The target is the ribonuclease VapC from Actinomycetes.

Target sequence: MTYLLDTNVLSETRKRNADPGVREWMSGTPLTAVHLSALTIGEVGRGITKVRTRGDGRQADVFAEWLDNVVETYADRIAPVTVDVARAWADQDLATRGSAVDQLIAATAKVHGWTVITRNTKDFEHTGVAVINPFTG

Starting binder sequence: DEDEEDYIYWLLKQLWILRKQLEKYYEKVKKNPGDEEAKEEIKMILKEMKMVMKALIKALKRL

Predicted starting complex, target first:
């Protein structure tokens, strides 16, 4: 079984006091089965830009180094937004509640037959993809 | 710096996870030397441990 993390799940893994369910799920899941969207890399990068812009350059540098390690670690397990993904997105039920990024993450998972790992399962309703919430709290 | 400490802690957690997964797949290969999927997991785990260790050394040198 193959998985796609949403941005919130990835960010949770960085926390010192990360949710125990997220921690356990990551520990028990084969490394080769876990993917990220290029959009998640972008969302985290946007957050780093915000931290830097407000004058917290040292904090931004630490987060940037973390993100660089994530990118290097996942390598070819970072899925691009392809034409097939864009077409799958166009075909989604218009009742979908998630943001455009959530919709594109769902479309990525749909194209590949992956399960989305997310805290916010409601955001993926009507997308036609399988979802798992690993959070316990 | 709390954010630097969180990053170092994250790297240590990755090494702990990778070690546990390495033990799991090593045992699988021991029981079935023909398990090519388990061997591929071992190769990926070792590659990631190397990258995490490099990042950890760099981060600890900043202390």
């Amino acid at each position: 079984m193959t998985y796609l993390l949403d941005t919130n799940v990835l960010s949770e893994t960085r926390k010192r006091n990360a949710d125990p369910g997220v921690r356990e799920w990551m520990s028990g899941t084969p490394l080769t089965a876990v993917h990220l969207s290029a959009l998640t890399i972008g969302e985290v990068g946007r957050g780093i830009t915000k931290v830097r812009t407000r004058g917290d350059g040292r904090q931004a540098d630490v987060f940037a180094e973390w993100l660089d390690n994530v990118v290097e670690t996942y390598a070819d397990r970072i899925a691009p937004v392809t034409v097939d993904v864009a077409r799958a997105w166009a075909d989604q039920d218009l009742a979908t509640r998630g943001s455009a990024v959530d919709q594109l993450i769902a479309a990525t998972a749909k194209v590949h037959g992956w399960t989305v790992i997310t805290r916010n399962t409601k955001d993926f309703e009507h997308t036609g993809v399988a979802v798992i919430n690993p959070f316990t709290g | 710096d709390e954010d630097e400490e969180d990053y170092i802690y994250w790297l240590l957690k990755q090494l702990w996870i990778l070690r546990k997964q390495l033990e799991k797949y090593y045992e699988k290969v021991k029981k079935n030397p023909g398990d090519e999927e388990a061997k591929e997991e071992i190769k990926m785990i070792l590659k990631e441990m190397k990258m995490v260790m490099k990042a950890l050394i760099k981060a600890l040198k900043r202390l």

All structures and effects on binding described here are predictions, made by evaluating computer models of the interface rather than by measurement.

The first trial, Q21->F in the binder's first helix, left predicted binding essentially unchanged. The starting design had no reliable placement on the target. In the variant, the phenylalanine lay against target G28, T29 and P30, but this contact brought no clear advantage, and the glutamine was retained.

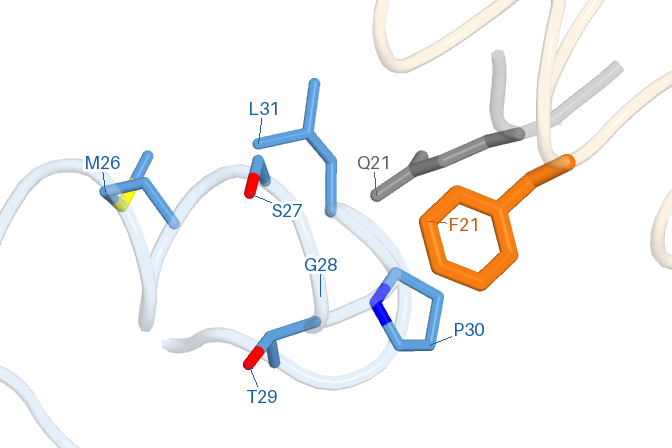
Q21->F near target residues M26 to L31, with the old side chain in gray, the new one in orange and the target's residues in blue. In every panel, a dashed line is a polar contact in that particular model; the text goes by what most predictions agree on, which may be fewer bonds.

With D3->Y, near the start of the same helix, the modelled interface improved. Where the binder had lacked a settled position, its new tyrosine rested on target Q59 and V62 and formed a hydrogen bond with Q59. Tyrosine combines a broad ring with a polar tip, which probably suited this partly nonpolar, partly polar patch. The variant became the best design so far.

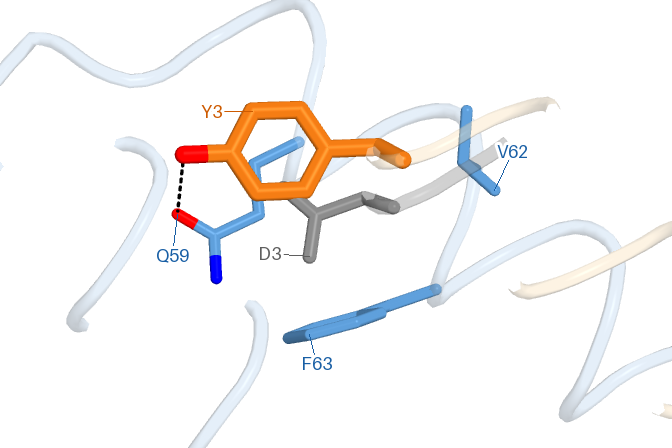
D3->Y beside target Q59, V62 and F63.

M44->E, in the second helix, was predicted to diminish binding sharply and was discarded. The methionine had lain against target L31 and T32, whereas the variant could not be placed with confidence. With the binder's E41 and E48 on the neighbouring helical turns, trading a nonpolar contact for yet another acid may have crowded too much negative charge together.

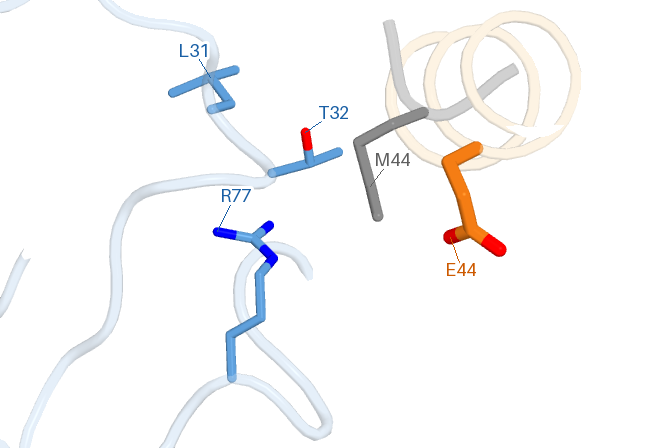
M44->E with target L31, T32 and R77.

The change L12->I in the first helix made little difference to the modelled interface. Neither isomer kept a lasting contact with the target. Elsewhere, binder Y3 picked up target F63 while binder D1 stopped leaning on target R58. The leucine stayed.

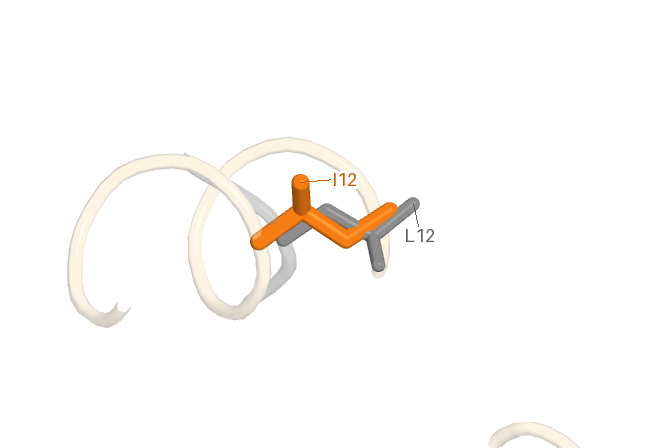
L12->I, with no target residue close enough to be drawn.

When the charge near the binder's amino terminus was reversed by E4->K, the modelled interface deteriorated. The glutamate had formed a salt bridge with target R58, and the lysine variant had no dependable binding position. Replacing an attraction with a likely repulsion would explain the loss, and E4 was kept.

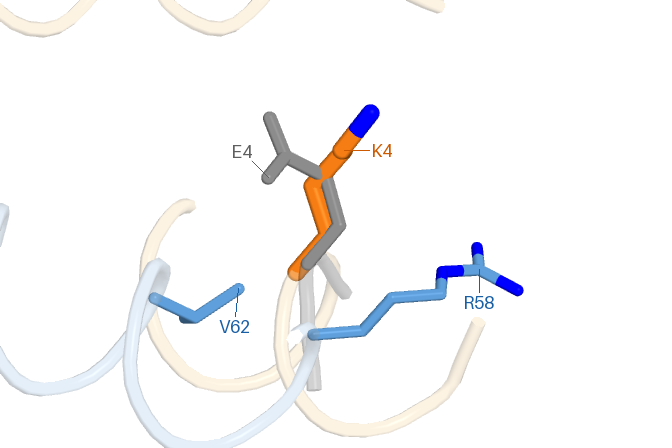
E4->K beside target R58 and V62.

M51->K, in the second helix, was predicted to diminish binding and was also set aside. The methionine had rested against target E72. A lysine might have paired with that acid, yet no well-defined complex emerged. The position seemed to call for nonpolar contact, since even a charged residue such as glutamate offers methylene groups to lie against.

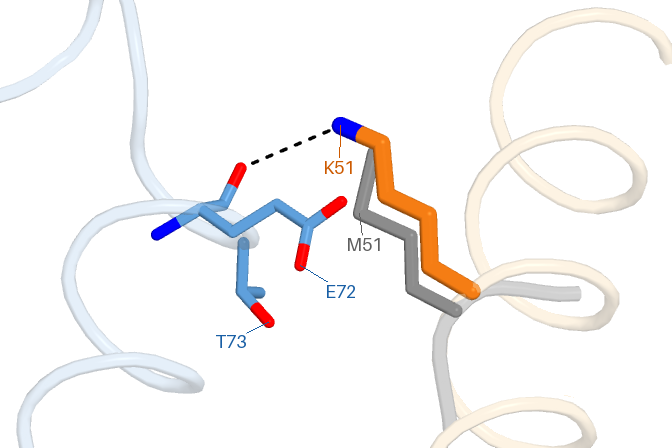
M51->K near target E72 and T73.

One turn farther along, A55->F was predicted to boost binding. The alanine had only grazed target N69, while the phenylalanine spread across E65, D68, N69 and E72. Although these residues are polar, their carbon atoms evidently offered a surface that a ring could cover and a methyl group could hardly reach. The change was carried forward.

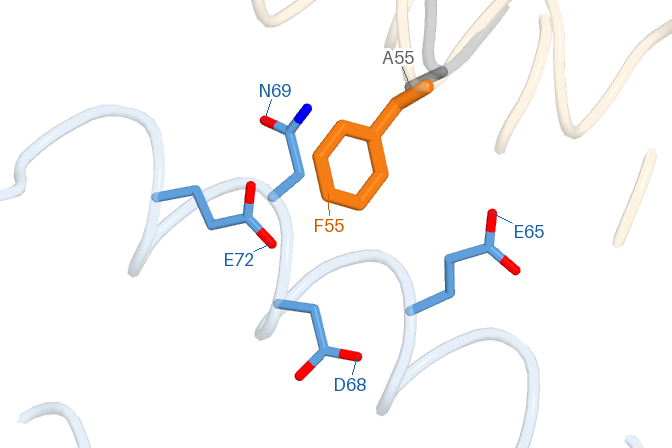
A55->F against target E65, D68, N69 and E72.

The modelled interface improved with K47->R, also in the second helix. The lysine had made no persistent contact, but the arginine donated a hydrogen bond to the backbone of target T73. Its longer reach and multiple donor groups probably outweighed two drawbacks: it approached the similarly charged target R77, and binder L18 lost touch with target L31. The arginine joined the best design so far.

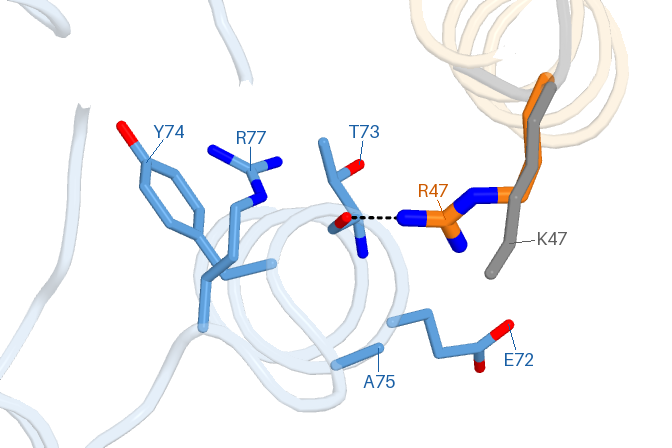
K47->R alongside target residues E72 to A75 and R77.

The pair L11->D/M44->E caused the modelled interface to deteriorate severely. Binder L11, in the first helix, had just brushed target N69, and M44 had by then been in contact with L31, T32 and R77. With both nonpolar residues turned into acids, the binder had no reliable placement. M44->E had already been damaging alone, so the aspartate's share could not be judged. Neither change was kept.

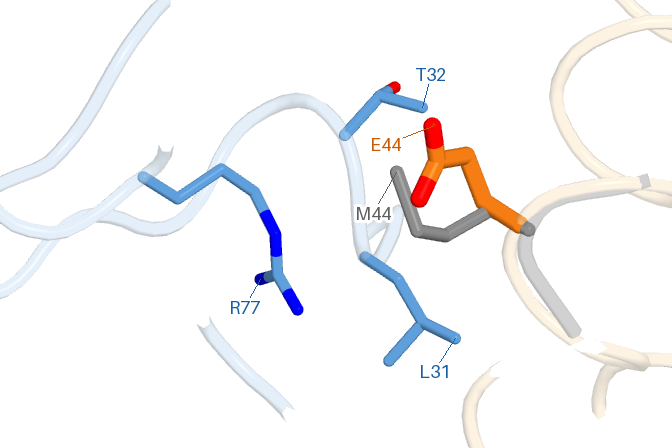
M44->E with target L31, T32 and R77, the variant laid onto the earlier design's pose.

W10->Y, in the first helix, was about neutral for predicted binding. The tryptophan had hydrogen-bonded to the backbone of target T13 and lain against R14, W66 and N69. The tyrosine gave up that bond and the N69 contact but touched T13, R14 and W66. Either aromatic ring apparently served this site, and the tryptophan remained.

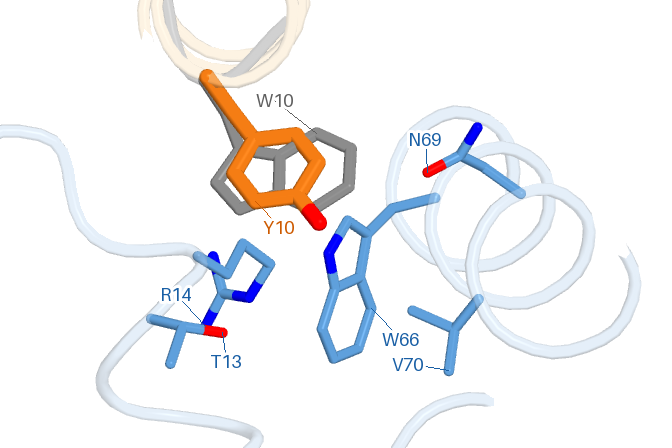
W10->Y among target T13, R14, W66, N69 and V70.

E48->V, in the second helix, was predicted to diminish binding and was not adopted. The glutamate had contacted target L31 and T73 and formed a salt bridge with R77. The valine variant sat differently on the target, with the new side chain against L31 and T32. Leaving R77 without its acidic partner was a plausible cause of both the shift and the decline.

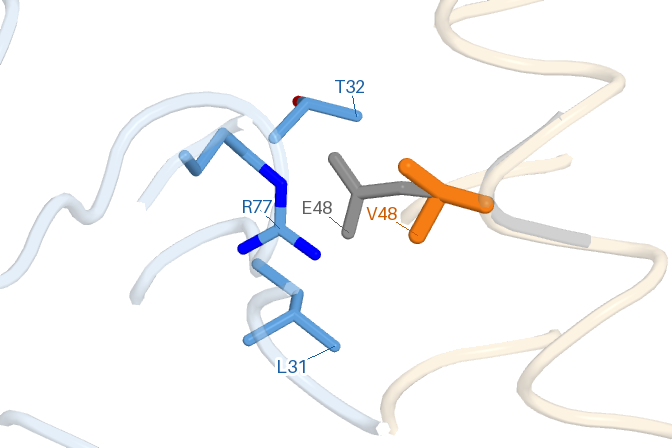
E48->V with target L31, T32 and R77, the old binder laid onto the new pose.

After Y7->L in the first helix, the modelled interface deteriorated. The tyrosine had covered target V62, E65 and W66, and the shorter leucine no longer reached V62. Binder K13 gained a hydrogen bond to the backbone of target K15, but binder K58 came away from target E65. A large, flat ring seemed the better fit, and Y7 was preserved.

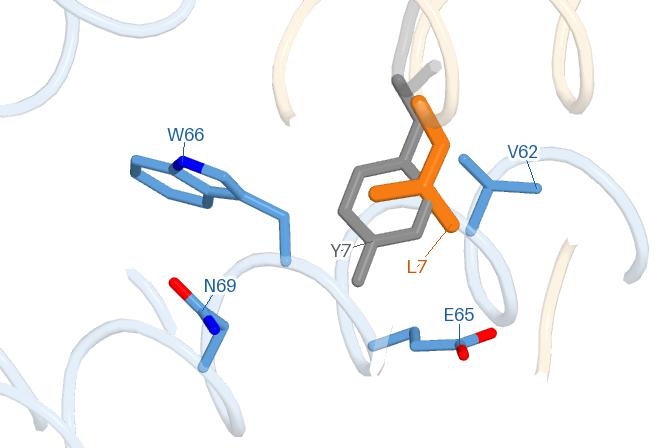
Y7->L beside target V62, E65, W66 and N69.

The combination E5->A/K13->L/R62->Q was predicted to diminish binding greatly, and the variant lacked a settled position. In the first helix, binder E5 had paired with target R16, while binder K13 had sat near the positive target R23. At the end of the second helix, binder R62 had paired with target E65, though close to target R58. Losing the salt bridges may have cost more than relieving the like charges saved, but no single change could be blamed. All were dropped.

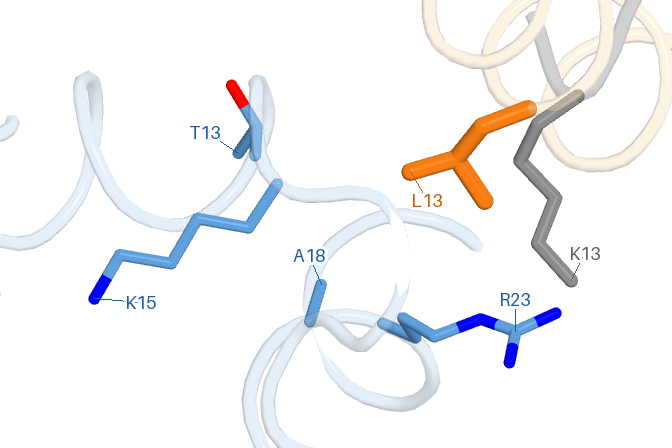
K13->L near target T13, K15, A18 and R23.

With W10->Y/Q21->A/R62->A, the modelled interface deteriorated drastically, and no trustworthy complex was obtained. Besides altering the binder's W10 contacts, the set removed the side chain of Q21, which had hydrogen-bonded to the backbone of target S27 and T29, and the acid-binding group of binder R62, which had paired with target E65. Since W10->Y alone had been tolerated, suspicion fell on the alanines or on the combination. The best design so far stood.

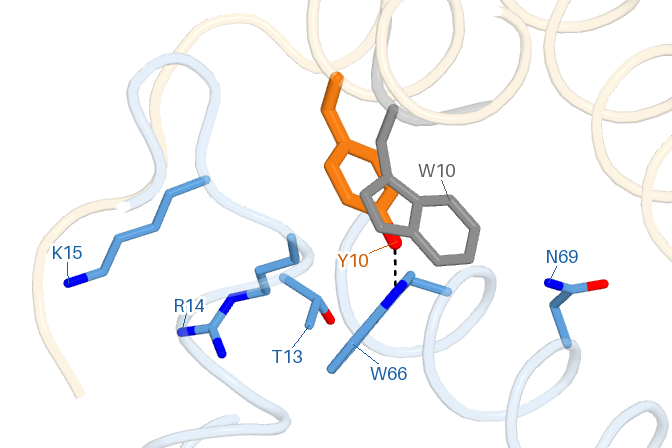
W10->Y with target T13, R14, K15, W66 and N69.

M44->E/E48->H/V52->T, all in the second helix, was predicted to boost binding and was carried forward. Binder E44 kept the methionine's contacts with target L31 and T32 and took over the salt bridge to R77, while H48 lay against L31 and T73 as the glutamate had. Binder T52, like the valine, only skimmed target N69, and binder R47 added a hydrogen bond to the backbone of target E72.

The individual contributions were not isolated, but the contrast with earlier trials was instructive. E44 had fared badly whenever the binder also carried E48. Here the acid was effectively moved by one helical turn, suggesting that target R77 favored one acidic partner from these positions.

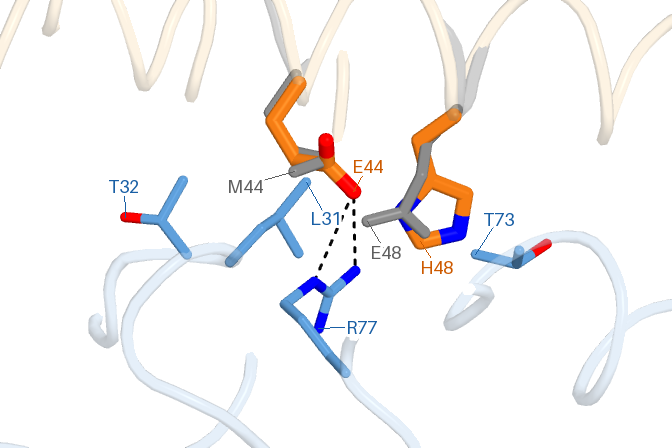
M44->E and E48->H with target L31, T32, T73 and R77.

Under K28->M/M51->V the modelled interface improved, and both changes were kept. Binder position 28, in the first helix, had no stable target contact as either lysine or methionine. Binder V51 rested on target E72 just as the methionine had, consistent with a preference for a nonpolar residue there. The contacts did not explain the gain or show which change supplied it.

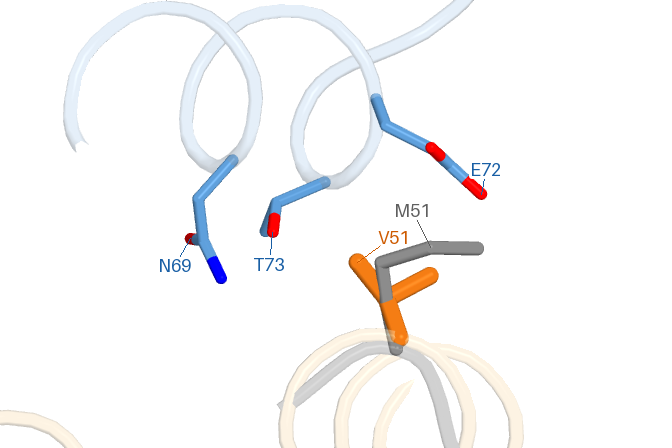
M51->V near target N69, E72 and T73.

H48->V was predicted to boost binding, giving a new best design so far. The valine touched target L31 and T73, as the histidine had, and its compact nonpolar side chain probably matched them better. Valine had been unfavorable here when it replaced the acid paired with target R77. With binder E44 now filling that role, position 48 seemed free to provide purely nonpolar contact.

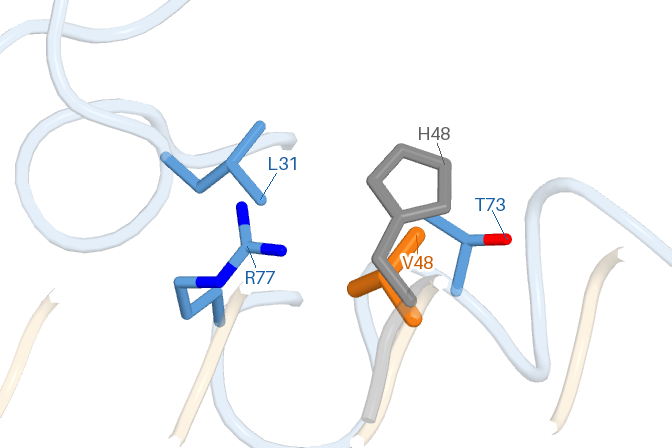
H48->V with target L31, T73 and R77.

The change E41->W, early in the second helix, made the modelled interface deteriorate and was discarded. The glutamate had lain against target P30 and L31 and hydrogen-bonded to the backbone of L31 and T32 and to the T32 side chain. The tryptophan retained only contact and a hydrogen bond with T32. Binder Q21 gained backbone bonds to target T29 and L31, but binder E44 and I45 lost L31, and the distant bridge from binder E4 to target R58 broke. The bulky ring probably could not replace a carboxylate's grip on exposed backbone NH groups.

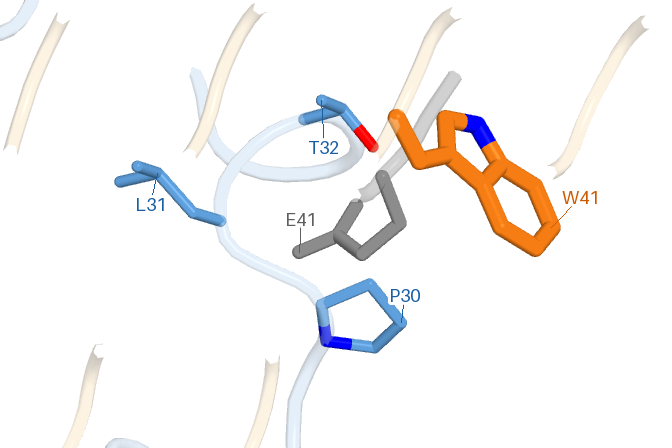
E41->W beside target P30, L31 and T32.

The best design overall was the one obtained with H48->V, and it differed from the start by D3->Y/K28->M/M44->E/K47->R/E48->V/M51->V/V52->T/A55->F. Its modelled interface was greatly improved and confidently placed.

Final binder sequence: DEYEEDYIYWLLKQLWILRKQLEKYYEMVKKNPGDEEAKEEIKEILRVMKVTMKFLIKALKRL

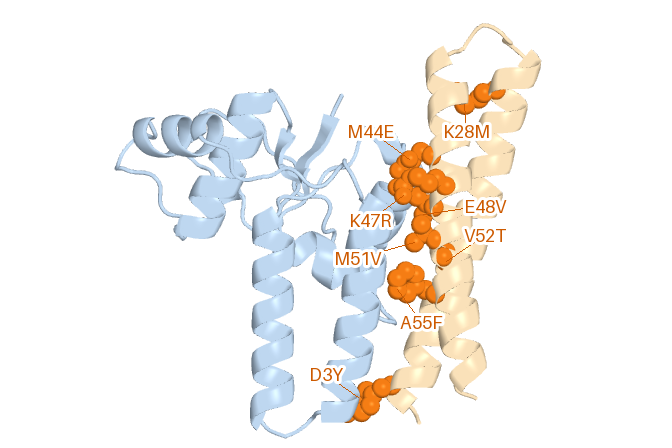
The whole final complex, with the target in pale blue, the binder in pale orange and the side chains that differ from the start as orange spheres.

Taken together, the predictions favored aromatic side chains along the target helix running from R58 to T73: binder Y3 on Q59 and V62, Y7 on V62, E65 and W66, tryptophan or tyrosine at binder position 10 between R14 and W66, and F55 across E65 to E72. Compact nonpolar residues suited binder position 48, against target L31 and T73, and position 51, against target E72.

Around these contacts, the predictions favored precisely placed polar groups. Binder E41 and R47 held target backbone at L31 and T32 and at E72 and T73, respectively, while Q21 reached the backbone of target S27. Target R58 was best met by an acid at binder position 4, and target R77 by a single acid, at position 44 in the best design. Binder K54 and R62 paired with target E72 and E65, although neither was tested alone. The models disfavored lysine at binder positions 4 and 51, leucine in place of the ring at 7, tryptophan at 41, acids at both 44 and 48 or at neither, and the removal of several polar contacts at once.